A nanobody against a PqqD family protein, step by step

The target was an HPr-rel-A system PqqD family protein from Bacteroidota, possibly one domain of it: MTRIKKNIAISDSGFVFDPGTGDSYSLNPTGLEIVQLIKSGKDFQQVLAEMSIKYEVDPESFERYYYDFTTTLKQLRLTESDGED

The starting binder was a 124-residue nanobody: EVQLVESGGGVVQPGRSLRLSCAASGFTFSSYRMHWVRQAPGKGLEWIGNIYNGDNINYNPSLKSLVTISRDDSTNTLYLQMNSLRAEDTAIYYCARDDLEKPIIFLPRDLDSWGKGTLVTVSS

The predicted pose of the binder on its target:
Amino acid sequence: MTRIKKNIAISDSGFVFDPGTGDSYSLNPTGLEIVQLIKSGKDFQQVLAEMSIKYEVDPESFERYYYDFTTTLKQLRLTESDGED
Amino acid sequence: EVQLVESGGGVVQPGRSLRLSCAASGFTFSSYRMHWVRQAPGKGLEWIGNIYNGDNINYNPSLKSLVTISRDDSTNTLYLQMNSLRAEDTAIYYCARDDLEKPIIFLPRDLDSWGKGTLVTVSS
Repeated sequence: MTRIKKNIAISDSGFVFDPGTGDSYSLNPTGLEIVQLIKSGKDFQQVLAEMSIKYEVDPESFERYYYDFTTTLKQLRLTESDGED
Repeated sequence: EVQLVESGGGVVQPGRSLRLSCAASGFTFSSYRMHWVRQAPGKGLEWIGNIYNGDNINYNPSLKSLVTISRDDSTNTLYLQMNSLRAEDTAIYYCARDDLEKPIIFLPRDLDSWGKGTLVTVSS
């Protein structure tokens, strides 16, 4: 389950700041909605369900998009590390 | 063709204020998030802030007290107001457009379209 590091600052406009590294990022509207759902404790199926309420969503295409996005978050070091448990 | 043209740079004395402009063409300006970035001599790129609309403005925390970003969608123009300028604010100032196709981008490196920049020199 993907979890965002607790110290990452995320604005309602999609600006992201990592105080540990000093790095900044920008989320697009879809990315912001996904990250907000992830921060609220939602897993993939729950995120898909909520996005499907707002948008016309192809589940297979969304699953690929979600996986690619969450992999990018991990590569940017914005998610909790399994090795730190 | 996407074009971003910065203007308003020049030589200014420390303590003074300066307003930069960025004229945009070739895209629907009001639909895009716009950014200001600067590069001091011999240094890397430093993100200044962004604006989507009047309620969606973000600043680099280290610069927040020194700058104000605004936009005029009727004239397709982005603005940067800088106050109490110091020698360390000497830099080339760029405007840039947000890549809305990617869900997340690294700032400022991953911005998709850039102007040529305008030089601000703060010197006594």

Residues are numbered sequentially along each chain, without an antibody scheme. Nothing here was measured; every structure and outcome was predicted.

The site centred on the target's strand from Asp23 to Leu27, followed by Asn28. Ser11, Ser13 and Phe15 formed one neighbouring patch, and the helical residues Tyr65, Phe69, Leu73 and Leu76 another. The binder's CDR3 paired with the strand, backbone to backbone, while CDR2 lay near Ser13. Each step mutated the parent, meaning the best binder so far.

Step 1 put tyrosine in place of Arg33 in CDR1 and arginine in place of Phe106 in CDR3. Arg33 had hydrogen-bonded to the target's Ser26 and the backbone of Ser13 and Leu27, while Phe106 lay against its Asp23 and Tyr25. Predicted affinity worsened greatly. No reliable pose emerged, so contacts could not apportion the blame.

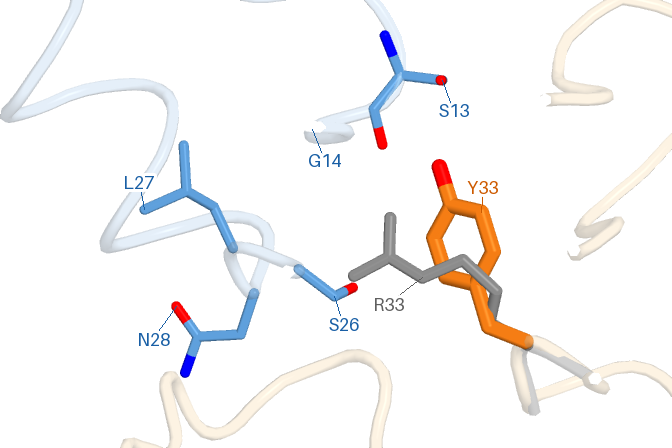
Tyrosine (orange) in place of Arg33 (gray), overlaid on the parent's pose, with target Ser13, Ser26 and Leu27 in blue. Only one of the repeated predictions is pictured each time, with dashes for its possible hydrogen bonds; the text follows the consensus of the predictions, so the two can differ.

Step 2 again tried tyrosine in place of Arg33, now with valine in place of CDR3's Ile105, which touched target Ser26 and paired with its backbone. In the prediction, this binder fell far short of the parent. Val105 kept those contacts, but Tyr33 bonded only to the backbone of target Ser13. A hydroxyl probably could not replace arginine's broad hydrogen-bonding group, although valine may have contributed to the loss.

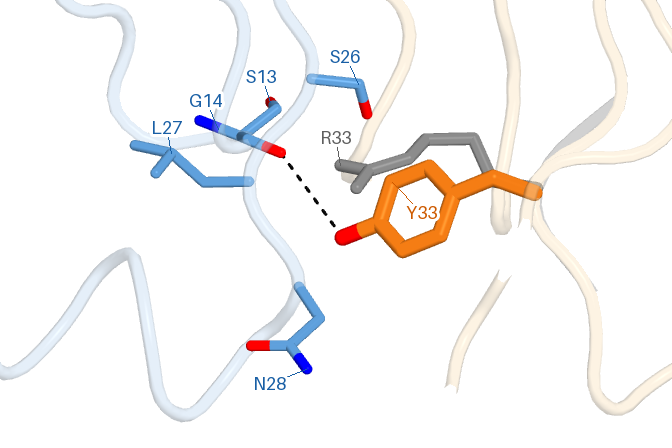
Tyrosine in place of Arg33, near target Ser13, Ser26 and Leu27.

Step 3 combined glycine in place of Pro103 with arginine in place of Phe106. The proline, in CDR3, had rested on target Tyr65 and Phe69 and paired with the backbone of Asn28. Introducing these mutations sharply decreased computed affinity. The binder could not be placed with confidence; glycine may have cost the loop both stiffness and nonpolar contact.

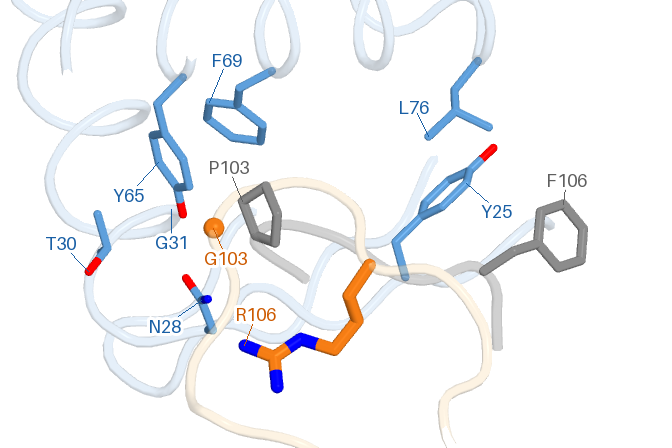
Glycine in place of Pro103 and arginine in place of Phe106, overlaid on the parent's pose near target Tyr25, Tyr65 and Phe69.

Step 4 put tryptophan in place of Pro103, beside the same aromatic rings, and leucine in place of Ile105, on target Ser26. For predicted binding, the pair was highly detrimental. The pose was uncertain. Tryptophan may have been too bulky, and leucine lacks the beta-branching that suits a strand.

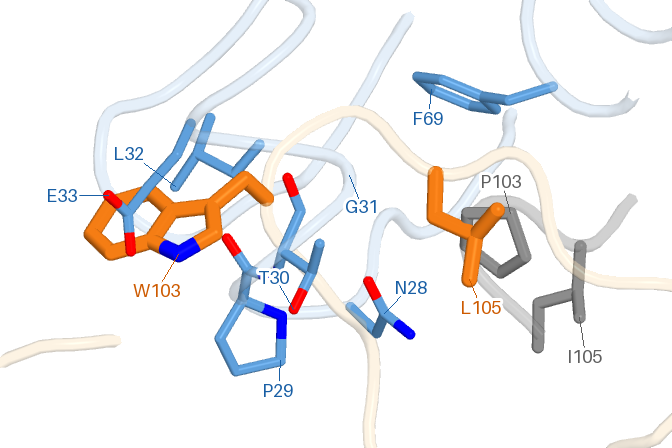
Tryptophan in place of Pro103 and leucine in place of Ile105, overlaid on the parent's pose near target Asn28, Gly31 and Phe69.

Step 5 used asparagine in place of Lys102 and phenylalanine in place of Ile104, both in CDR3. The lysine's backbone had bonded to target Asn28, and the isoleucine had nestled among target Tyr25, Leu27, Phe69, Leu73 and Leu76. Expected affinity became much worse, with no dependable pose. A rigid ring perhaps did not fit that hydrophobic pocket, though its effect was not isolated.

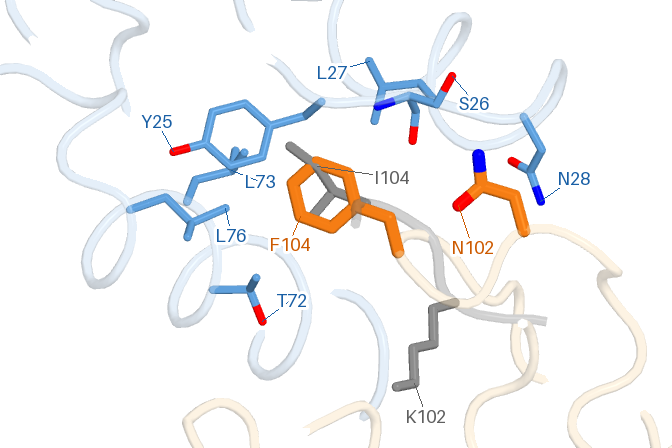
Phenylalanine in place of Ile104 and asparagine in place of Lys102, with target Tyr25, Leu27, Asn28 and Leu73.

Step 6 placed proline in place of Ile105 and arginine in place of Phe106, opposite the target's Ser26 and Tyr25. The modelled binder greatly underperformed the parent and had no convincing pose. Proline lacks an amide hydrogen, so it plausibly interrupted the strand pairing.

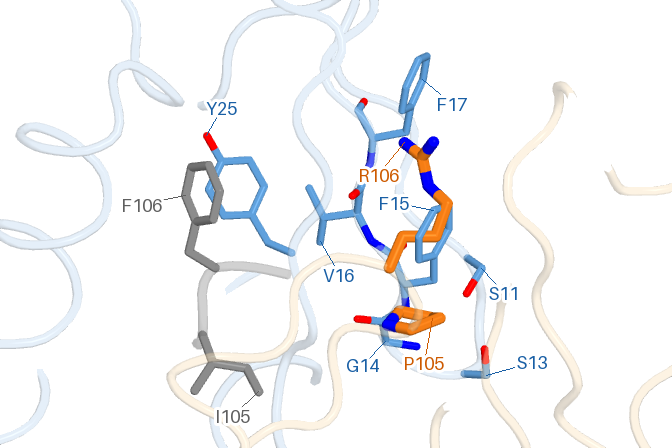
Arginine in place of Phe106 and proline in place of Ile105, overlaid on the parent's pose with target Ser13, Phe15 and Tyr25.

Step 7 tried proline in place of Asn56, which touched target Ser13 from CDR2, and serine in place of Pro103, against target Tyr65 and Phe69. Together they lowered predicted affinity steeply. New contacts could not be assigned. A small polar serine may have suited the rings poorly, or proline may have distorted CDR2.

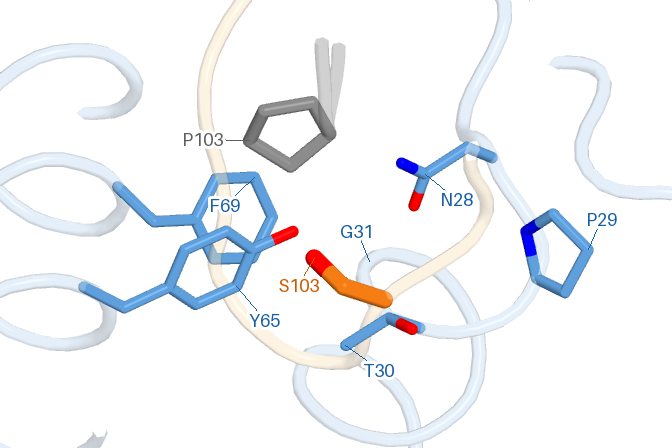
Serine in place of Pro103, overlaid on the parent's pose near target Asn28, Tyr65 and Phe69.

Step 8 put valine in place of Asn50 and aspartate in place of Asn56, both in CDR2. Asn50 had only grazed target Ser26, while Asn56 leaned on target Ser13. For computed binding the pair was beneficial, and this variant became the parent. Asp56 hydrogen-bonded to Ser13, and the binder's Tyr52 settled against that serine, although its Asn58 lost bonds to target Ser11 and Ser13. Val50 made no lasting contact. The gain may have come from the carboxylate accepting a hydrogen bond or from valine reseating the loop.

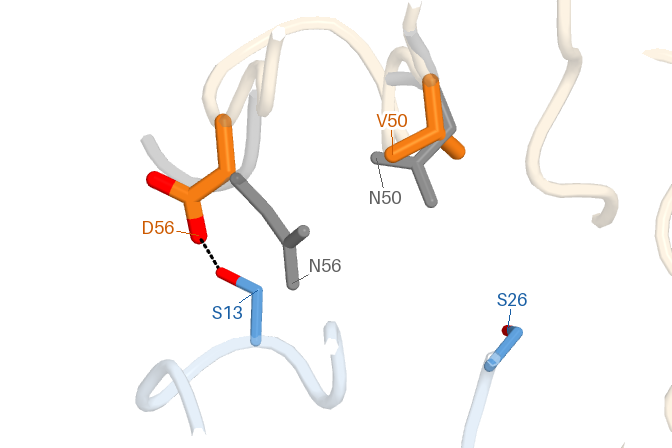
Aspartate in place of Asn56 and valine in place of Asn50, with target Ser13 and Ser26.

Step 9 used aspartate in place of Leu100 and glutamine in place of Phe106, both in CDR3. The leucine's backbone had bonded to target Asn28, and the phenylalanine had covered target Asp23 and Tyr25. Predicted affinity improved, and both mutations passed into the parent. Asp100 kept the backbone bond, Gln106 rested on Tyr25, and the binder's Asn58 regained its bond to target Ser13. Polar side chains perhaps suited these positions, but the contacts did not clearly explain the gain.

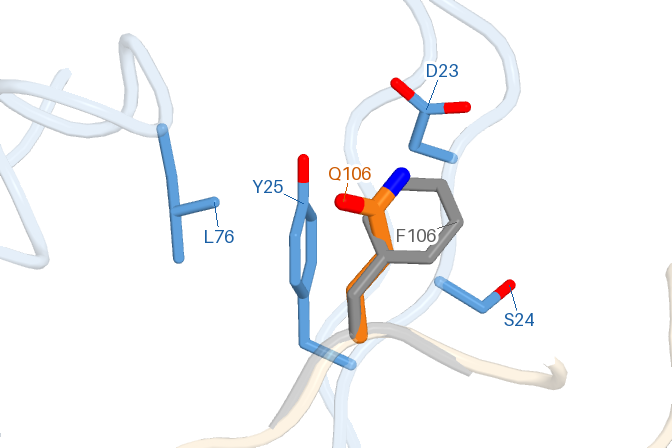
Glutamine in place of Phe106, beside target Asp23 and Tyr25.

Step 10 put asparagine in place of Asp56, by now only brushing target Ser13, and serine in place of CDR3's Asp98, which hydrogen-bonded to target Ser26. The binder was computed to trail the parent by a wide margin. Asn56 still brushed Ser13, but Ser98 had no persistent contact. Serine was probably too short to reach Ser26.

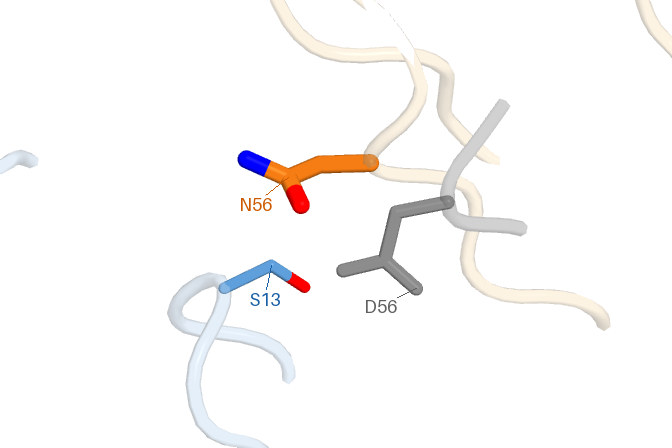
Asparagine in place of Asp56, beside target Ser13.

Step 11 tried asparagine in place of Val50, which had no regular target contact, and glycine in place of Tyr52, which lay on target Ser13. These mutations greatly decreased expected affinity and left the pose unresolved. Removing the ring may have deprived CDR2 of support, though losing valine could also have mattered.

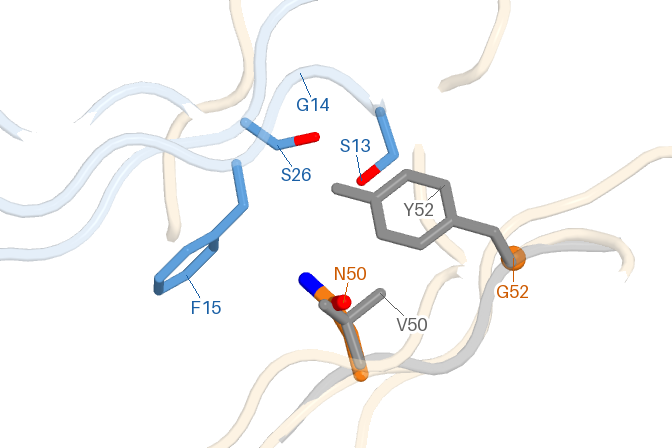
Glycine in place of Tyr52 and asparagine in place of Val50, overlaid on the parent's pose near target Ser13, Phe15 and Ser26.

Step 12 combined asparagine in place of Asp98, the partner of target Ser26, with tyrosine in place of Leu107. This CDR3 leucine had touched target Phe15, Ser24, Tyr25 and Ser26 and paired with the Ser24 backbone. For predicted binding the change was about neutral, and the parent stayed. Both new residues preserved the old contacts, suggesting that position 98 needed a hydrogen bond more than a charge and that position 107 had room for a ring. Elsewhere, binder Val50 and Gln106 gained contact with target Phe15 and Leu76, respectively, while Asn58 lost its bond to target Ser13 and Ile105 its packing against target Ser26.

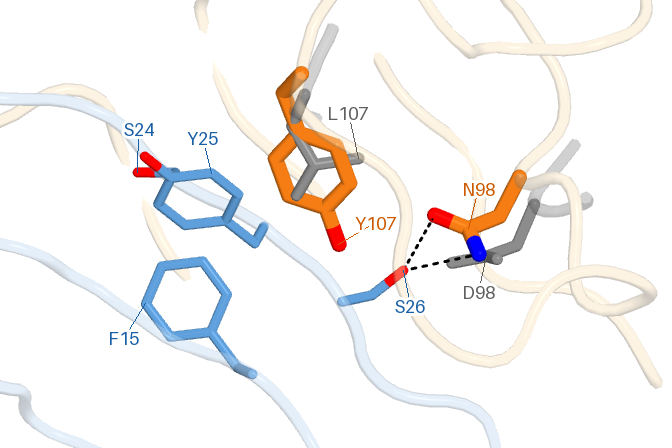
Tyrosine in place of Leu107 and asparagine in place of Asp98, with target Phe15, Ser24 and Ser26.

Step 13 put histidine in place of Lys102, whose backbone bonded to target Asn28, and aspartate in place of Gln106, on target Tyr25. Modelled affinity worsened severely. Without a trustworthy pose, repulsion between Asp106 and the target's Asp23 remained only a possible cause.

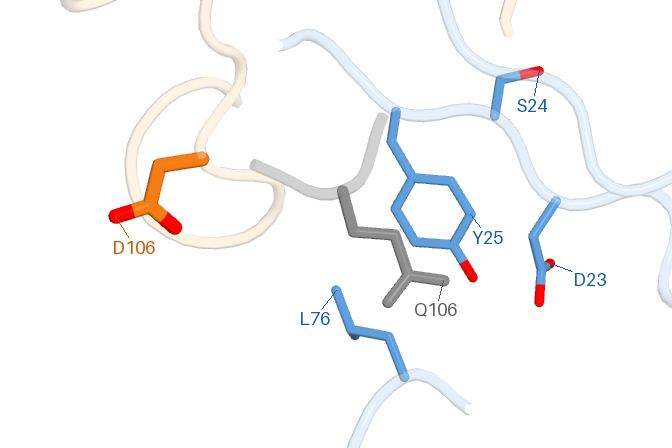
Aspartate in place of Gln106, overlaid on the parent's pose near target Asp23 and Tyr25.

Step 14 used leucine in place of Tyr52, beside target Ser13, and alanine in place of Leu107, between target Phe15 and the central strand. The binder was predicted to perform far below the parent, and its placement was unclear. Alanine's methyl group probably left much of leucine's space empty, with the lost tyrosine possibly adding to the cost.

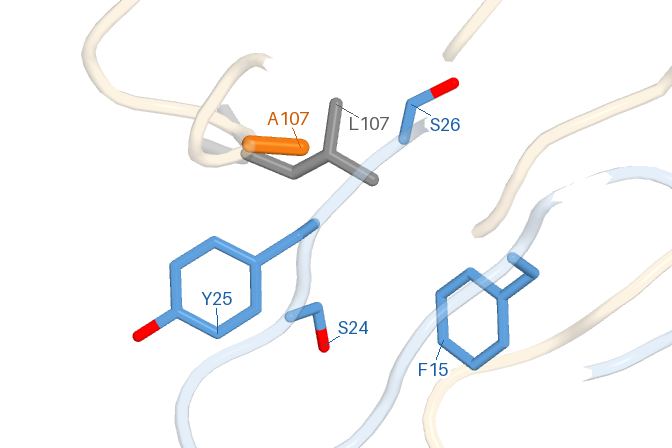
Alanine in place of Leu107, with target Phe15, Ser24, Tyr25 and Ser26.

Step 15 tried glycine in place of Asn58 and valine in place of Leu107. Both old residues had touched target Phe15, and Asn58, in CDR2, had also bonded to target Ser13. Introducing the pair cut computed affinity sharply. Gly58 scarcely reached Ser13, and Val107 held target Ser24 and Tyr25 but lost Phe15 and Ser26. Binder Pro61 now met Phe15 and Arg33 met target Asn28, apparently too little to compensate for the shorter side chains.

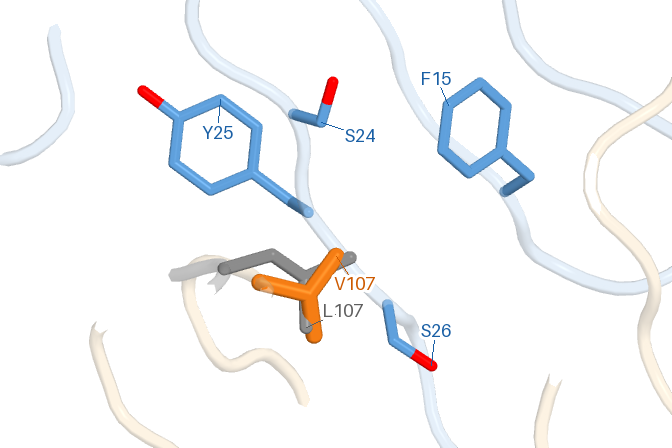
Valine in place of Leu107, with target Phe15, Ser24, Tyr25 and Ser26.

Step 16 put threonine in place of both Tyr52 and Asp98, the respective partners of target Ser13 and Ser26. For expected binding this was strongly detrimental. No pose was secure, but threonine may have lacked the reach for either contact.

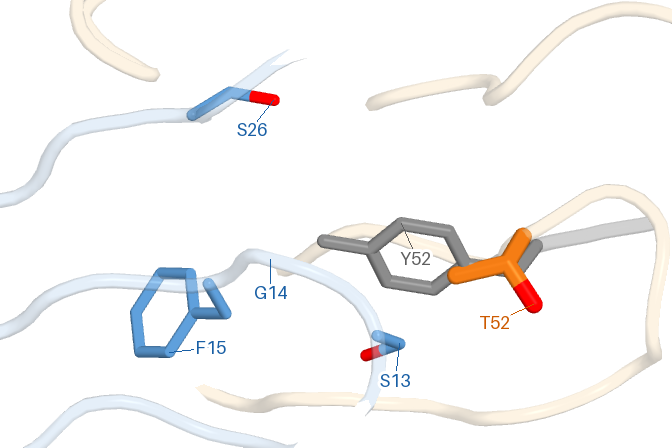
Threonine in place of Tyr52, overlaid on the parent's pose near target Ser13 and Phe15.

Step 17 combined glycine in place of Pro103, on target Tyr65 and Phe69, with arginine in place of Gln106, on target Tyr25. Predicted affinity was far worse. Arg106 kept Tyr25 and formed a salt bridge with target Asp23. Gly103 retained the backbone bond to target Asn28 but lost both rings. The missing proline probably outweighed any benefit from the charge pair.

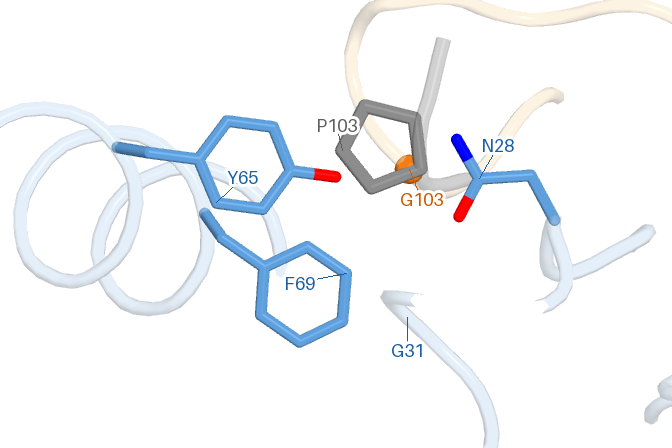
Glycine in place of Pro103, with target Asn28, Tyr65 and Phe69.

Step 18 put leucine in place of Ile105 and histidine in place of Leu107, the residues paired with target Ser26 and Ser24. The modelled binder lagged far behind the parent and gave no reliable contacts. Leucine may have weakened the strand, or polar histidine may have suited target Phe15 poorly.

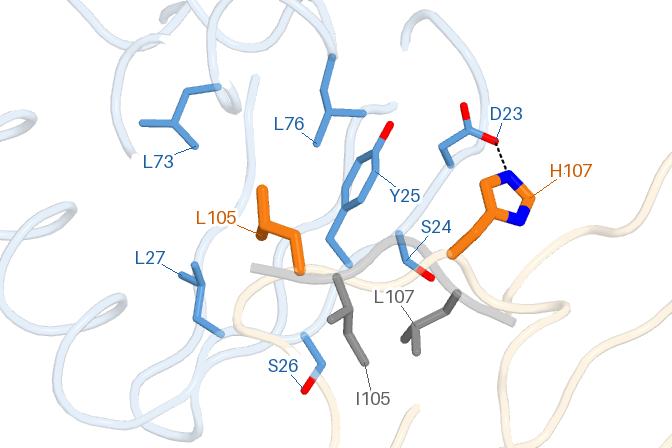
Leucine in place of Ile105 and histidine in place of Leu107, along target Asp23 to Leu27.

The best design was the one from step 9, which carried Val50, Asp56, Asp100 and Gln106 and was predicted to bind better than the start: EVQLVESGGGVVQPGRSLRLSCAASGFTFSSYRMHWVRQAPGKGLEWIGVIYNGDDINYNPSLKSLVTISRDDSTNTLYLQMNSLRAEDTAIYYCARDDDEKPIIQLPRDLDSWGKGTLVTVSS

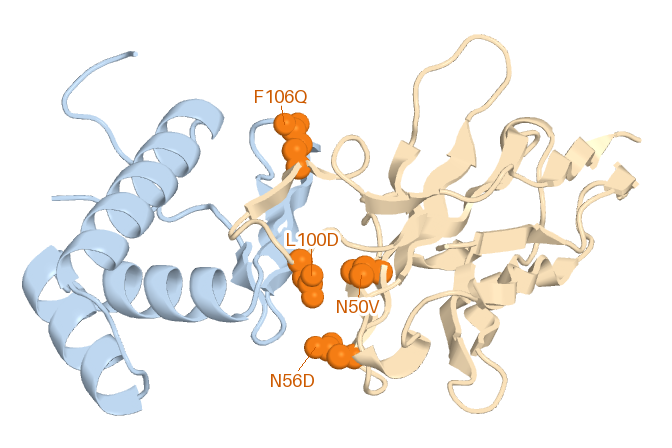
The whole final complex, with the target pale blue, the binder pale orange and side chains that differ from the start as orange spheres.

The predictions favored a CDR3 whose backbone paired with target Asn28, Ser26 and Ser24 through positions 103, 105 and 107. Because mutations always came in pairs, individual preferences remained inferences. They pointed to proline at 103 against the aromatic rings, isoleucine at 104 in the hydrophobic pocket, isoleucine at 105 along the strand, and a large side chain, leucine or tyrosine, at 107 beside target Phe15. Target Ser26 was best served by the binder's Arg33 and by aspartate or asparagine at 98, and the patch around target Ser13 and Phe15 by Tyr52, Asn58 and the unvaried framework residue Trp47.

Around that core, the predictions favored Val50 with Asp56, and Asp100 with Gln106. They disfavored variants that shortened binder residues 52, 58, 98 or 107, replaced Arg33 or Pro103, enlarged Ile104, or put proline at 105. Variants with a charge at 106 or a replacement for Lys102 also fared poorly, though their accompanying mutations may have been responsible.